# Shaping a minibinder against MntR

The target is the transcriptional regulator MntR from Akkermansia.

Target sequence: MIHEKFSTPELSNSLEDYIEAVRNIELEKGCATVGEIAESLNVKKPSASLAMKQLKERGLVEYTQYSPIVLTREGRYYADRVISCHTMVKEFLITVLKMEEKRADEVACCIEHIMTLEEISRFQLLTDRCRERGE

Starting minibinder, 67 residues: MSELEERRLKYSIEMELVLAAIASPKERARVRAIMERAIETDDAEEGKRLMQEGHALFLEIVRAEKQ

The two are predicted to dock like this:
């Protein structure tokens, strides 16, 4: 039986970071270049280019040489899934554990890839309860 | 939190992610109808089956869409 992690069970943690970066840049600027992705992740362009080819093979991006990277609809779903996990973990760390924002962001980045849907739903519930009490 | 509450919350999270990726209101309504039934049922096996059915329809829709 396949054990489902929340983020993207079919993608490596590295590819999850890449698709998240593509989506974040897309949300800010409309589309992403290989150069922007590489800069965002502090990796070399050939590494980002290879990751885009791997995402294209899975049907998650449209990528041709010399064109901007564009997420497919399925790709947006997977990217938004990773971003949602990051956001829910970060908000829990800030709201419930009173963690400083920069530190919460770093910790969320480290663990977002391994969280299960059950764990994420518990984080959201606890965060919501804490906000309702003003704590 | 009960197992039923937890299941309903996780399915709700999944449904909202799925629906956000569908462009057509008509197709979004088709998937929503299935996944809402998965959220409402007390039967864990029926809920799982309905979520799988809704997700399969979602993939069919978005893979058939022209970019």
């Amino acid at each position: 039986m396949i054990h489902e992690k929340f983020s993207t069970p079919e993608l490596s943690n590295s590819l999850e970071d890449y698709i998240e970066a593509v989506r974040n840049i897309e949300l800010e600027k409309g589309c992403a270049t290989v150069g922007e992705i590489a800069e965002s992740l502090n990796v070399k362009k050939p590494s980002a280019s290879l990751a885009m080819k791997q995402l294209k093979e899975r049907g998650l991006v449209e990528y041709t040489q010399y064109s901007p990277i564009v997420l497919t609809r399925e790709g947006r779903y997977y990217a938004d899934r990773v971003i949602s996990c990051h956001t829910m973990v970060k908000e829990f760390l800030i709201t419930v554990l009173k963690m400083e924002e920069k530190r919460a962001d770093e910790v969320a980045c480290c663990i977002e890839h391994i969280m299960t849907l059950e764990e994420i739903s518990r984080f959201q519930l606890l965060t919501d309860r804490c906000r309702e009490r003003g704590e | 939190m009960s197992e039923l509450e937890e299941r309903r919350l996780k399915y709700s999270i999944e449904m909202e992610l799925v629906l956000a990726a569908i462009a057509s209101p008509k197709e979004r309504a088709r998937v929503r109808a299935i996944m809402e039934r998965a959220i409402e049922t007390d039967d864990a096996e029926e809920g799982k089956r309905l979520m799988q059915e809704g997700h399969a329809l979602f993939l069919e829709i978005v893979r058939a869409e022209k970019q």

The structures and binding effects described here all come from computation, and only experiments could confirm them.

## Helix 1 and its neighbours on helix 3

The first variant, Val18Leu/Arg63His, is predicted to weaken binding sharply relative to the parent, meaning the best design so far, here the starting sequence. In the parent, Val18 on binder helix 1 rests against target Tyr77, while Arg63 on binder helix 3 forms a salt bridge with target Glu74. Leucine may crowd the ring, and histidine is short and mostly uncharged, but the variant has no reliable pose and the two effects cannot be separated.

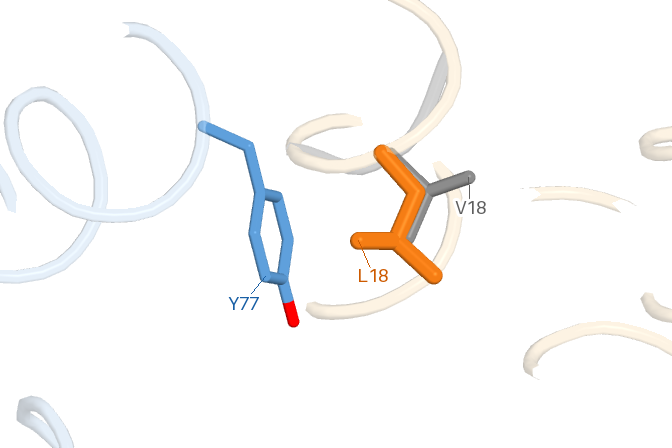
Val18Leu laid onto the parent's pose beside target Tyr77, with the old side chain gray, the new one orange and the target blue. Only one of the repeated predictions is pictured each time, with dashes for its possible hydrogen bonds; the description keeps to bonds found in a majority of the models.

With Leu9Pro, the modelled interface deteriorates severely. Binder Leu9 touches target Ser121, and after the swap the binder cannot be placed with confidence. Proline lacks the backbone NH needed for helical hydrogen bonding, so it may distort helix 1 as well as remove a contact.

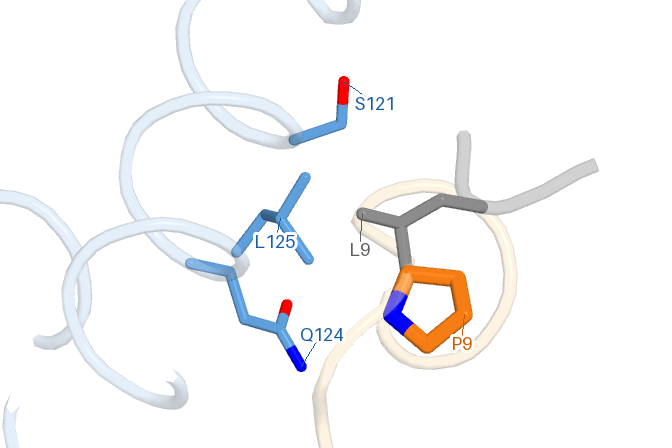
Leu9Pro on the parent's pose, with target Ser121, Gln124 and Leu125.

Glu6Met/Glu14Arg is predicted to destabilize the complex greatly. Binder Glu6 pairs with target Arg122, while binder Glu14 hydrogen-bonds to target Tyr77 and pairs with target Arg81. Neither replacement can keep its salt bridge, and the new arginine could repel Arg81. No dependable pose emerges, and either mutation could be responsible.

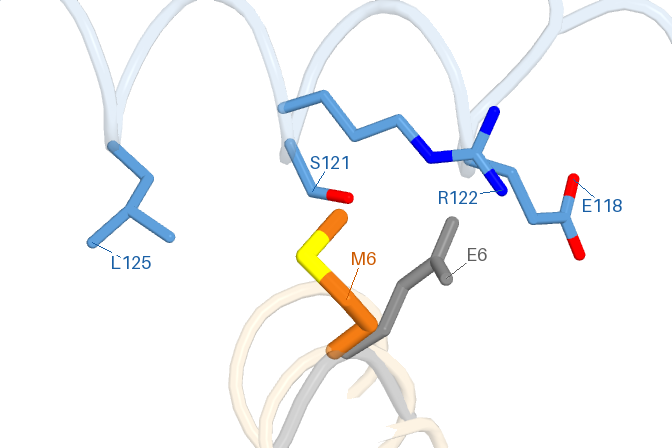
Glu6Met on the parent's pose, with target Glu118, Arg122 and Leu125.

For Leu17Ile/Phe58Asp, predicted binding is much reduced. Binder Leu17 nestles among target Phe6, Tyr77, Asp80 and Arg81, and binder Phe58 also leans on Tyr77. Isoleucine branches closer to the backbone, while aspartate trades an aromatic surface for a charge. Either could spoil the fit around the tyrosine, though the new geometry is uncertain.

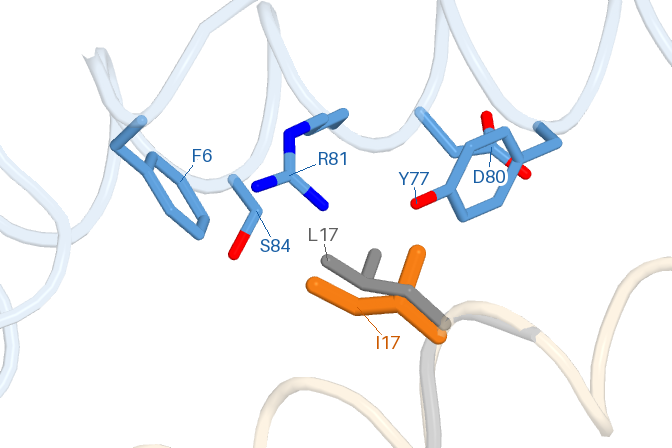
Leu17Ile on the parent's pose, among target Phe6, Tyr77, Asp80 and Arg81.

Glu6Trp/Leu17Arg is predicted to weaken binding substantially, leaving no trustworthy pose. Tryptophan gives up the salt bridge to target Arg122, and arginine brings a positive charge to where leucine lay against target Arg81. Burying that charge is plausibly costly, but this pair does not isolate it.

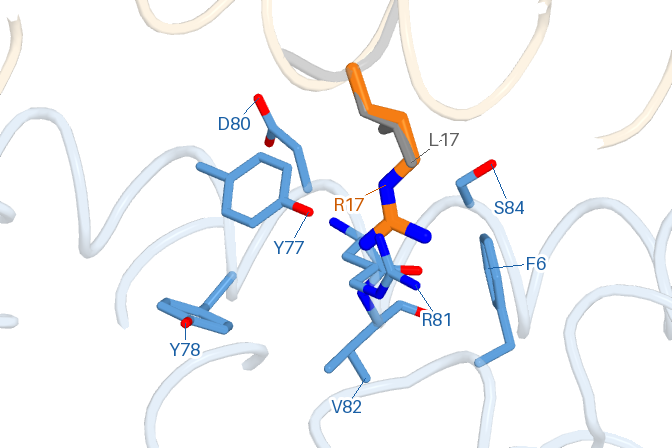
Leu17Arg on the parent's pose, among target Phe6, Tyr77, Asp80 and Arg81.

Glu6Lys alone reduces predicted binding, though less drastically. The binder's placement becomes uncertain. A likely reason is that lysine turns an attraction to target Arg122 into a repulsion, which nearby target Glu118 apparently does not offset.

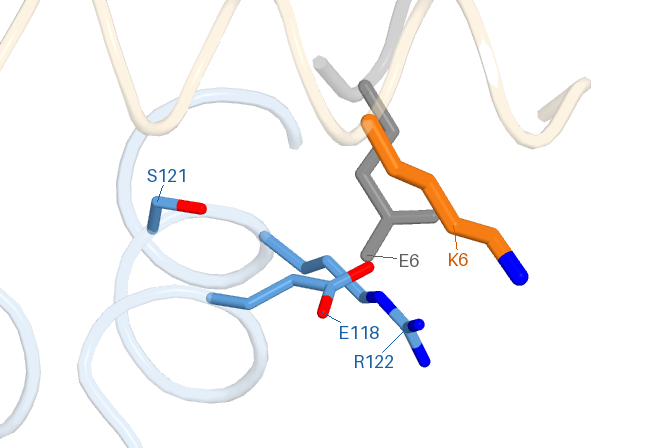
Glu6Lys with target Glu118, Ser121 and Arg122.

## Helix 3 and the target's Thr72 to Tyr77 stretch

The modelled interface deteriorates markedly with Glu65Phe. In the parent, binder Glu65 forms a salt bridge with target Arg73. An aromatic ring can stack against arginine, but no convincing arrangement appears here, suggesting that the negative charge matters.

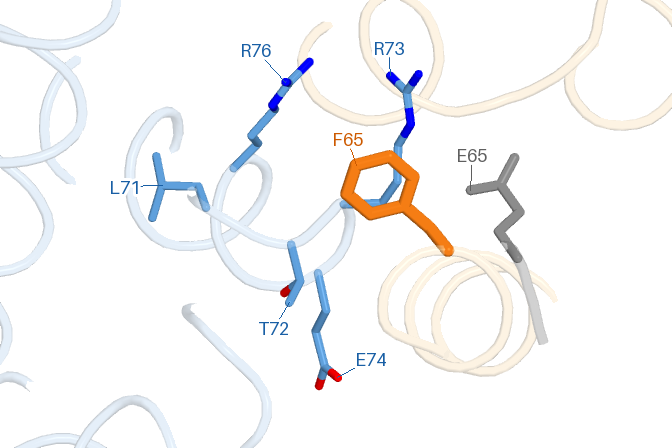
Glu65Phe on the parent's pose, near target Thr72, Arg73 and Glu74.

His55Met is predicted to destabilize the complex considerably. Binder His55 hydrogen-bonds to target Tyr77, and methionine offers neither a comparable polar group nor a flat ring. Losing either feature could explain why the variant has no well-defined pose.

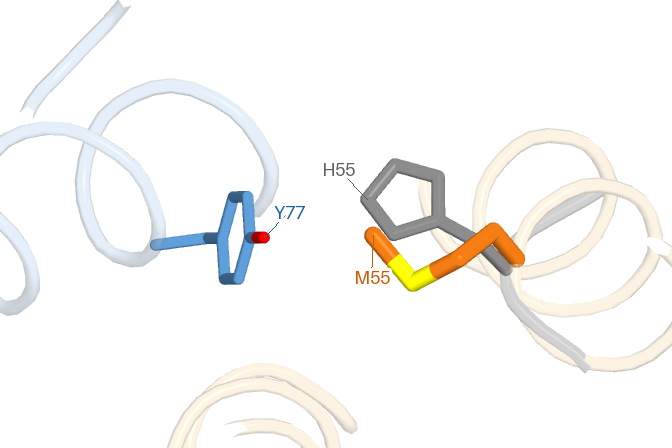
His55Met on the parent's pose, beside target Tyr77.

With Arg63Tyr, predicted binding falls steeply and the binder's position is unresolved. Tyrosine cannot reproduce the salt bridge to target Glu74. Like the earlier histidine, it lacks a dependable positive charge, and this single mutation makes a clearer case for keeping arginine.

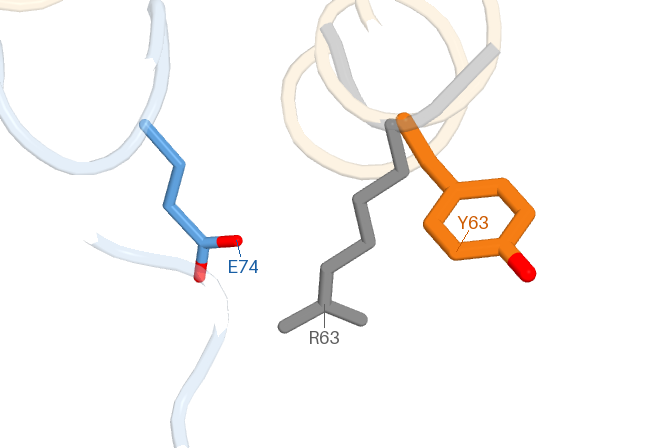
Arg63Tyr on the parent's pose, beside target Glu74.

Lys66Asp is predicted to strengthen binding greatly, and this variant becomes the parent. Binder Lys66 has no consistent partner, whereas aspartate sits against target Thr72 and Arg73 and hydrogen-bonds to the backbone of Arg73 and Glu74. These last residues begin a target helix, where exposed NH groups suit a short, negatively charged side chain, so the aspartate probably acts as a helix cap.

The pose also shifts. The backbone of binder Ala21 gains a hydrogen bond to target Arg73, binder Ala23 meets the same arginine, and binder Glu14 reaches target Phe6. Binder Glu6 loses its packing against target Glu118.

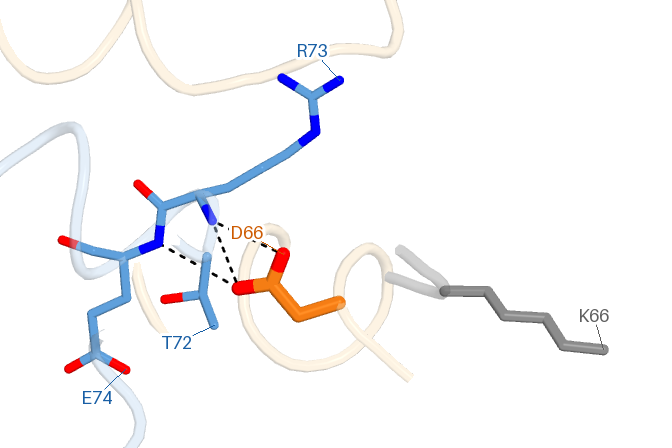
Lys66Asp with target Thr72, Arg73 and Glu74.

Made on this new parent, Leu59Gly causes the modelled interface to deteriorate badly. Binder Leu59 lies against target Glu74, and glycine removes that side chain while probably loosening helix 3. The variant yields no reliable pose to distinguish these explanations.

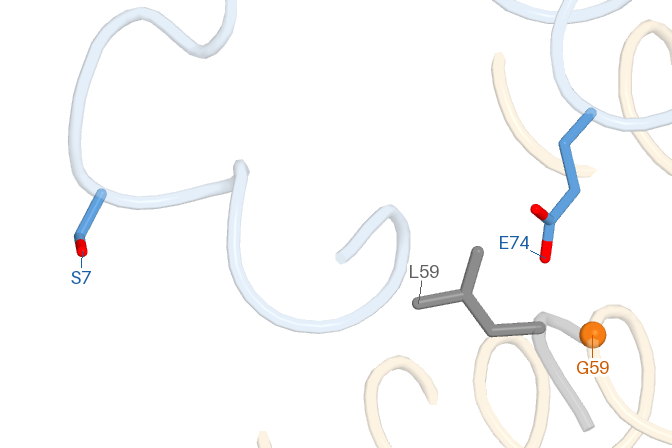
Leu59Gly with target Ser7 and Glu74.

Predicted binding is reduced for Met1Gln/Asp66Glu. Glutamine loses the contact that binder Met1 makes with target Leu125. Glutamate still touches target Thr72 and Arg73 and bonds to the Arg73 backbone, but it misses the Glu74 backbone and approaches the like charge of target Glu62.

The Ala21 hydrogen bond and Ala23 contact from the binder to target Arg73 also disappear, although binder Leu9 gains a contact with target Gln124. Glutamate may be too long for the cap, but the loss of methionine could contribute too.

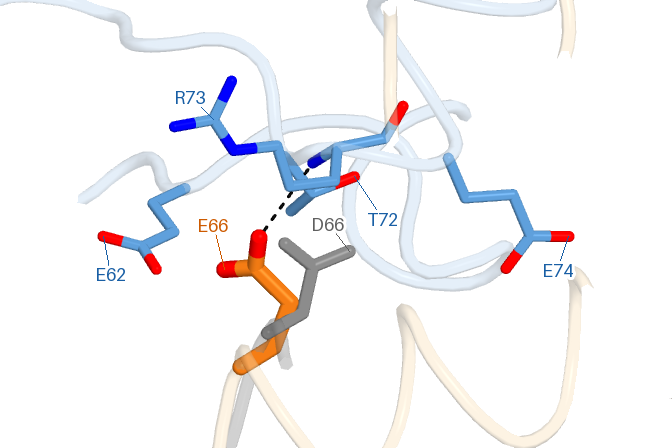
Asp66Glu with target Glu62, Thr72, Arg73 and Glu74.

## The Tyr77 patch and the rim of the interface

Val18Pro/Ala23Glu is predicted to weaken binding severely. In the binder's loop, Glu23 keeps alanine's contact with target Arg73 and adds a salt bridge, and binder Pro18 still touches target Tyr77. Along helix 1, however, binder Ile13 loses target Met88, and binder Glu14 loses its contact with target Phe6 and its hydrogen bond to Tyr77. This pattern suggests that proline disturbs the helix, though neither mutation is tested alone.

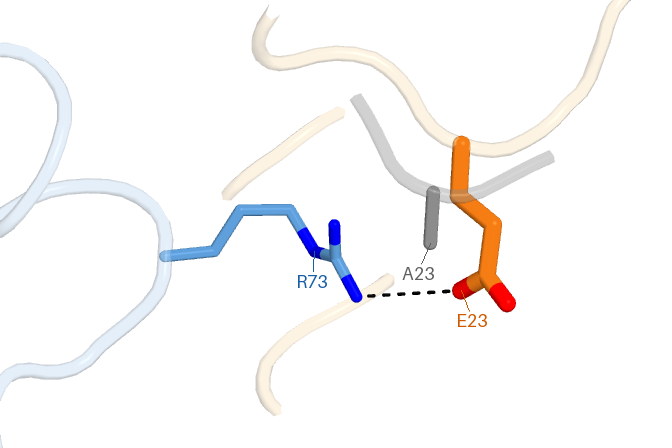
Ala23Glu beside target Arg73.

With Met1Ile/Val18Glu, the modelled interface deteriorates sharply, and no credible pose remains. The parent uses Met1 against target Leu125 and Val18 against target Tyr77. Isoleucine stays hydrophobic but changes shape, while glutamate puts a charge against the ring. The latter looks more disruptive, but that is an inference from chemistry.

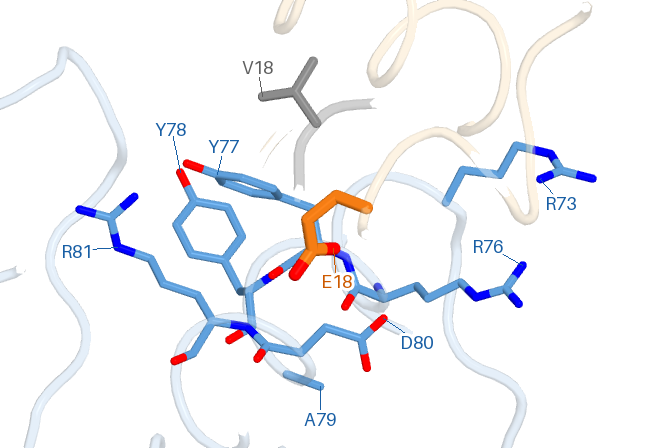
Val18Glu on the parent's pose, near target Tyr77, Asp80 and Arg81.

Glu6Val/Gln52Asn is predicted to stabilize the complex substantially, and both mutations join Lys66Asp in the parent. Binder Glu6 pairs with target Arg122 but also sits near the like charge of target Glu118. Valine gives up both interactions and fits against target Arg122 and Leu125. On binder helix 3, Gln52 has no regular partner, whereas the shorter asparagine hydrogen-bonds to the backbone of target His3 and Lys5 and rests against Lys5.

Binder Met1 also gains contacts with target Arg122 and Leu126, although binder Glu3 now lies near target Glu118. Both mutations make plausible improvements, so neither can take sole credit.

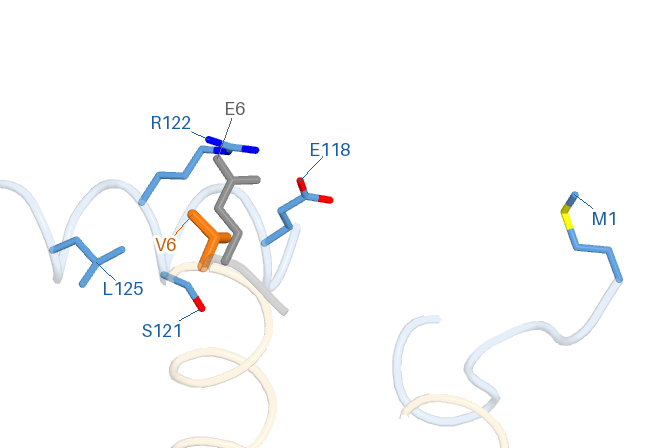
Glu6Val with target Glu118, Ser121, Arg122 and Leu125.

Against that parent, Ala23Tyr greatly reduces predicted binding. Binder Ala23 sits against target Arg73, and a bulky ring may not fit beside an arginine that also engages binder Glu65 and Asp66. Without a dependable pose, crowding remains a guess.

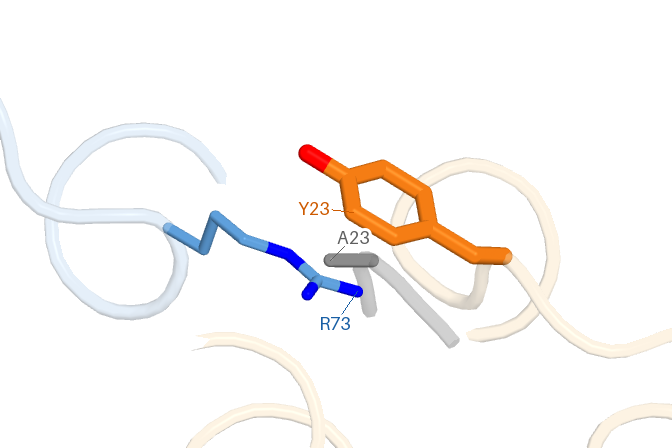
Ala23Tyr beside target Arg73.

Val18Asn is predicted to destabilize the complex markedly, leaving the binder's placement unclear. Asparagine is close to valine in size but presents a polar amide to target Tyr77. This mutation isolates position 18 and suggests a need for a compact hydrophobic side chain, consistent with the paired variants carrying leucine, proline or glutamate.

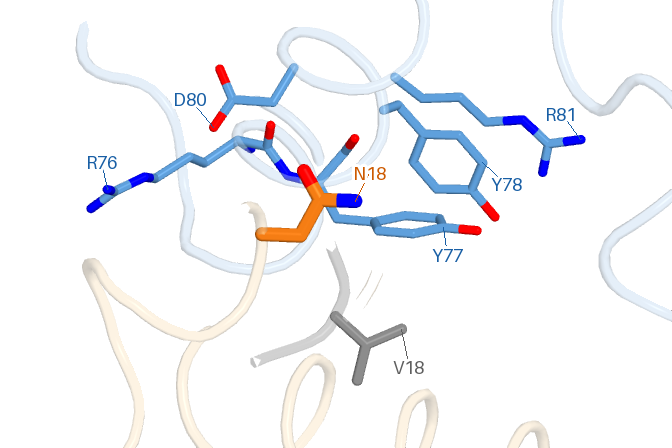
Val18Asn on the parent's pose, near target Tyr77, Asp80 and Arg81.

## What MntR wants from a binder

The best design of the series is Glu6Val/Gln52Asn/Lys66Asp, with a confidently modelled interface and predicted binding much improved over the start.

Final sequence: MSELEVRRLKYSIEMELVLAAIASPKERARVRAIMERAIETDDAEEGKRLMNEGHALFLEIVRAEDQ

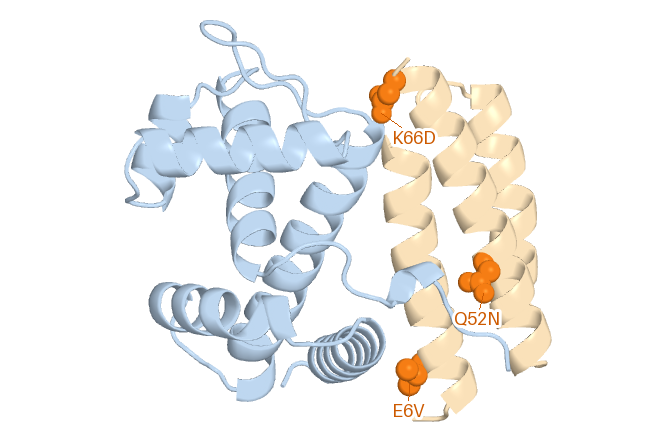
The final complex, with the target pale blue, the binder pale orange and the side chains of Glu6Val/Gln52Asn/Lys66Asp as orange spheres.

The predictions favor a close, largely hydrophobic fit around target Tyr77, supplied by binder Leu17, Val18, Ala21, His55 and Phe58, with a hydrogen bond from binder Glu14. Single mutations support keeping the compact valine at 18 and the histidine ring at 55, while the evidence for positions 14, 17 and 58 comes from paired changes.

Around target Thr72 to Glu74, they favor matched charge and length. Binder Arg63 pairs with target Glu74, binder Glu65 pairs with target Arg73, and a short aspartate at binder position 66 meets the exposed backbone. Binder Leu59 and Val62 add nonpolar packing, with a small alanine at 23 alongside.

Along the target helix bearing Ser121, Arg122 and Leu125, the best model places hydrophobic binder residues at positions 1, 6, 9 and 13. It also uses binder Asn52 to reach the backbone near the target's N-terminus, a benefit that cannot be separated from that of Val6.

The predictions argue against proline or glycine in the contacting helices, polar or charged replacements for the hydrophobic residues around target Tyr77, a bulky ring at binder position 23, lysine at 6, and loss of the salt bridges on helix 3. Both gains include a previously unengaged binder position whose shorter, polar replacement hydrogen-bonds to the target's backbone.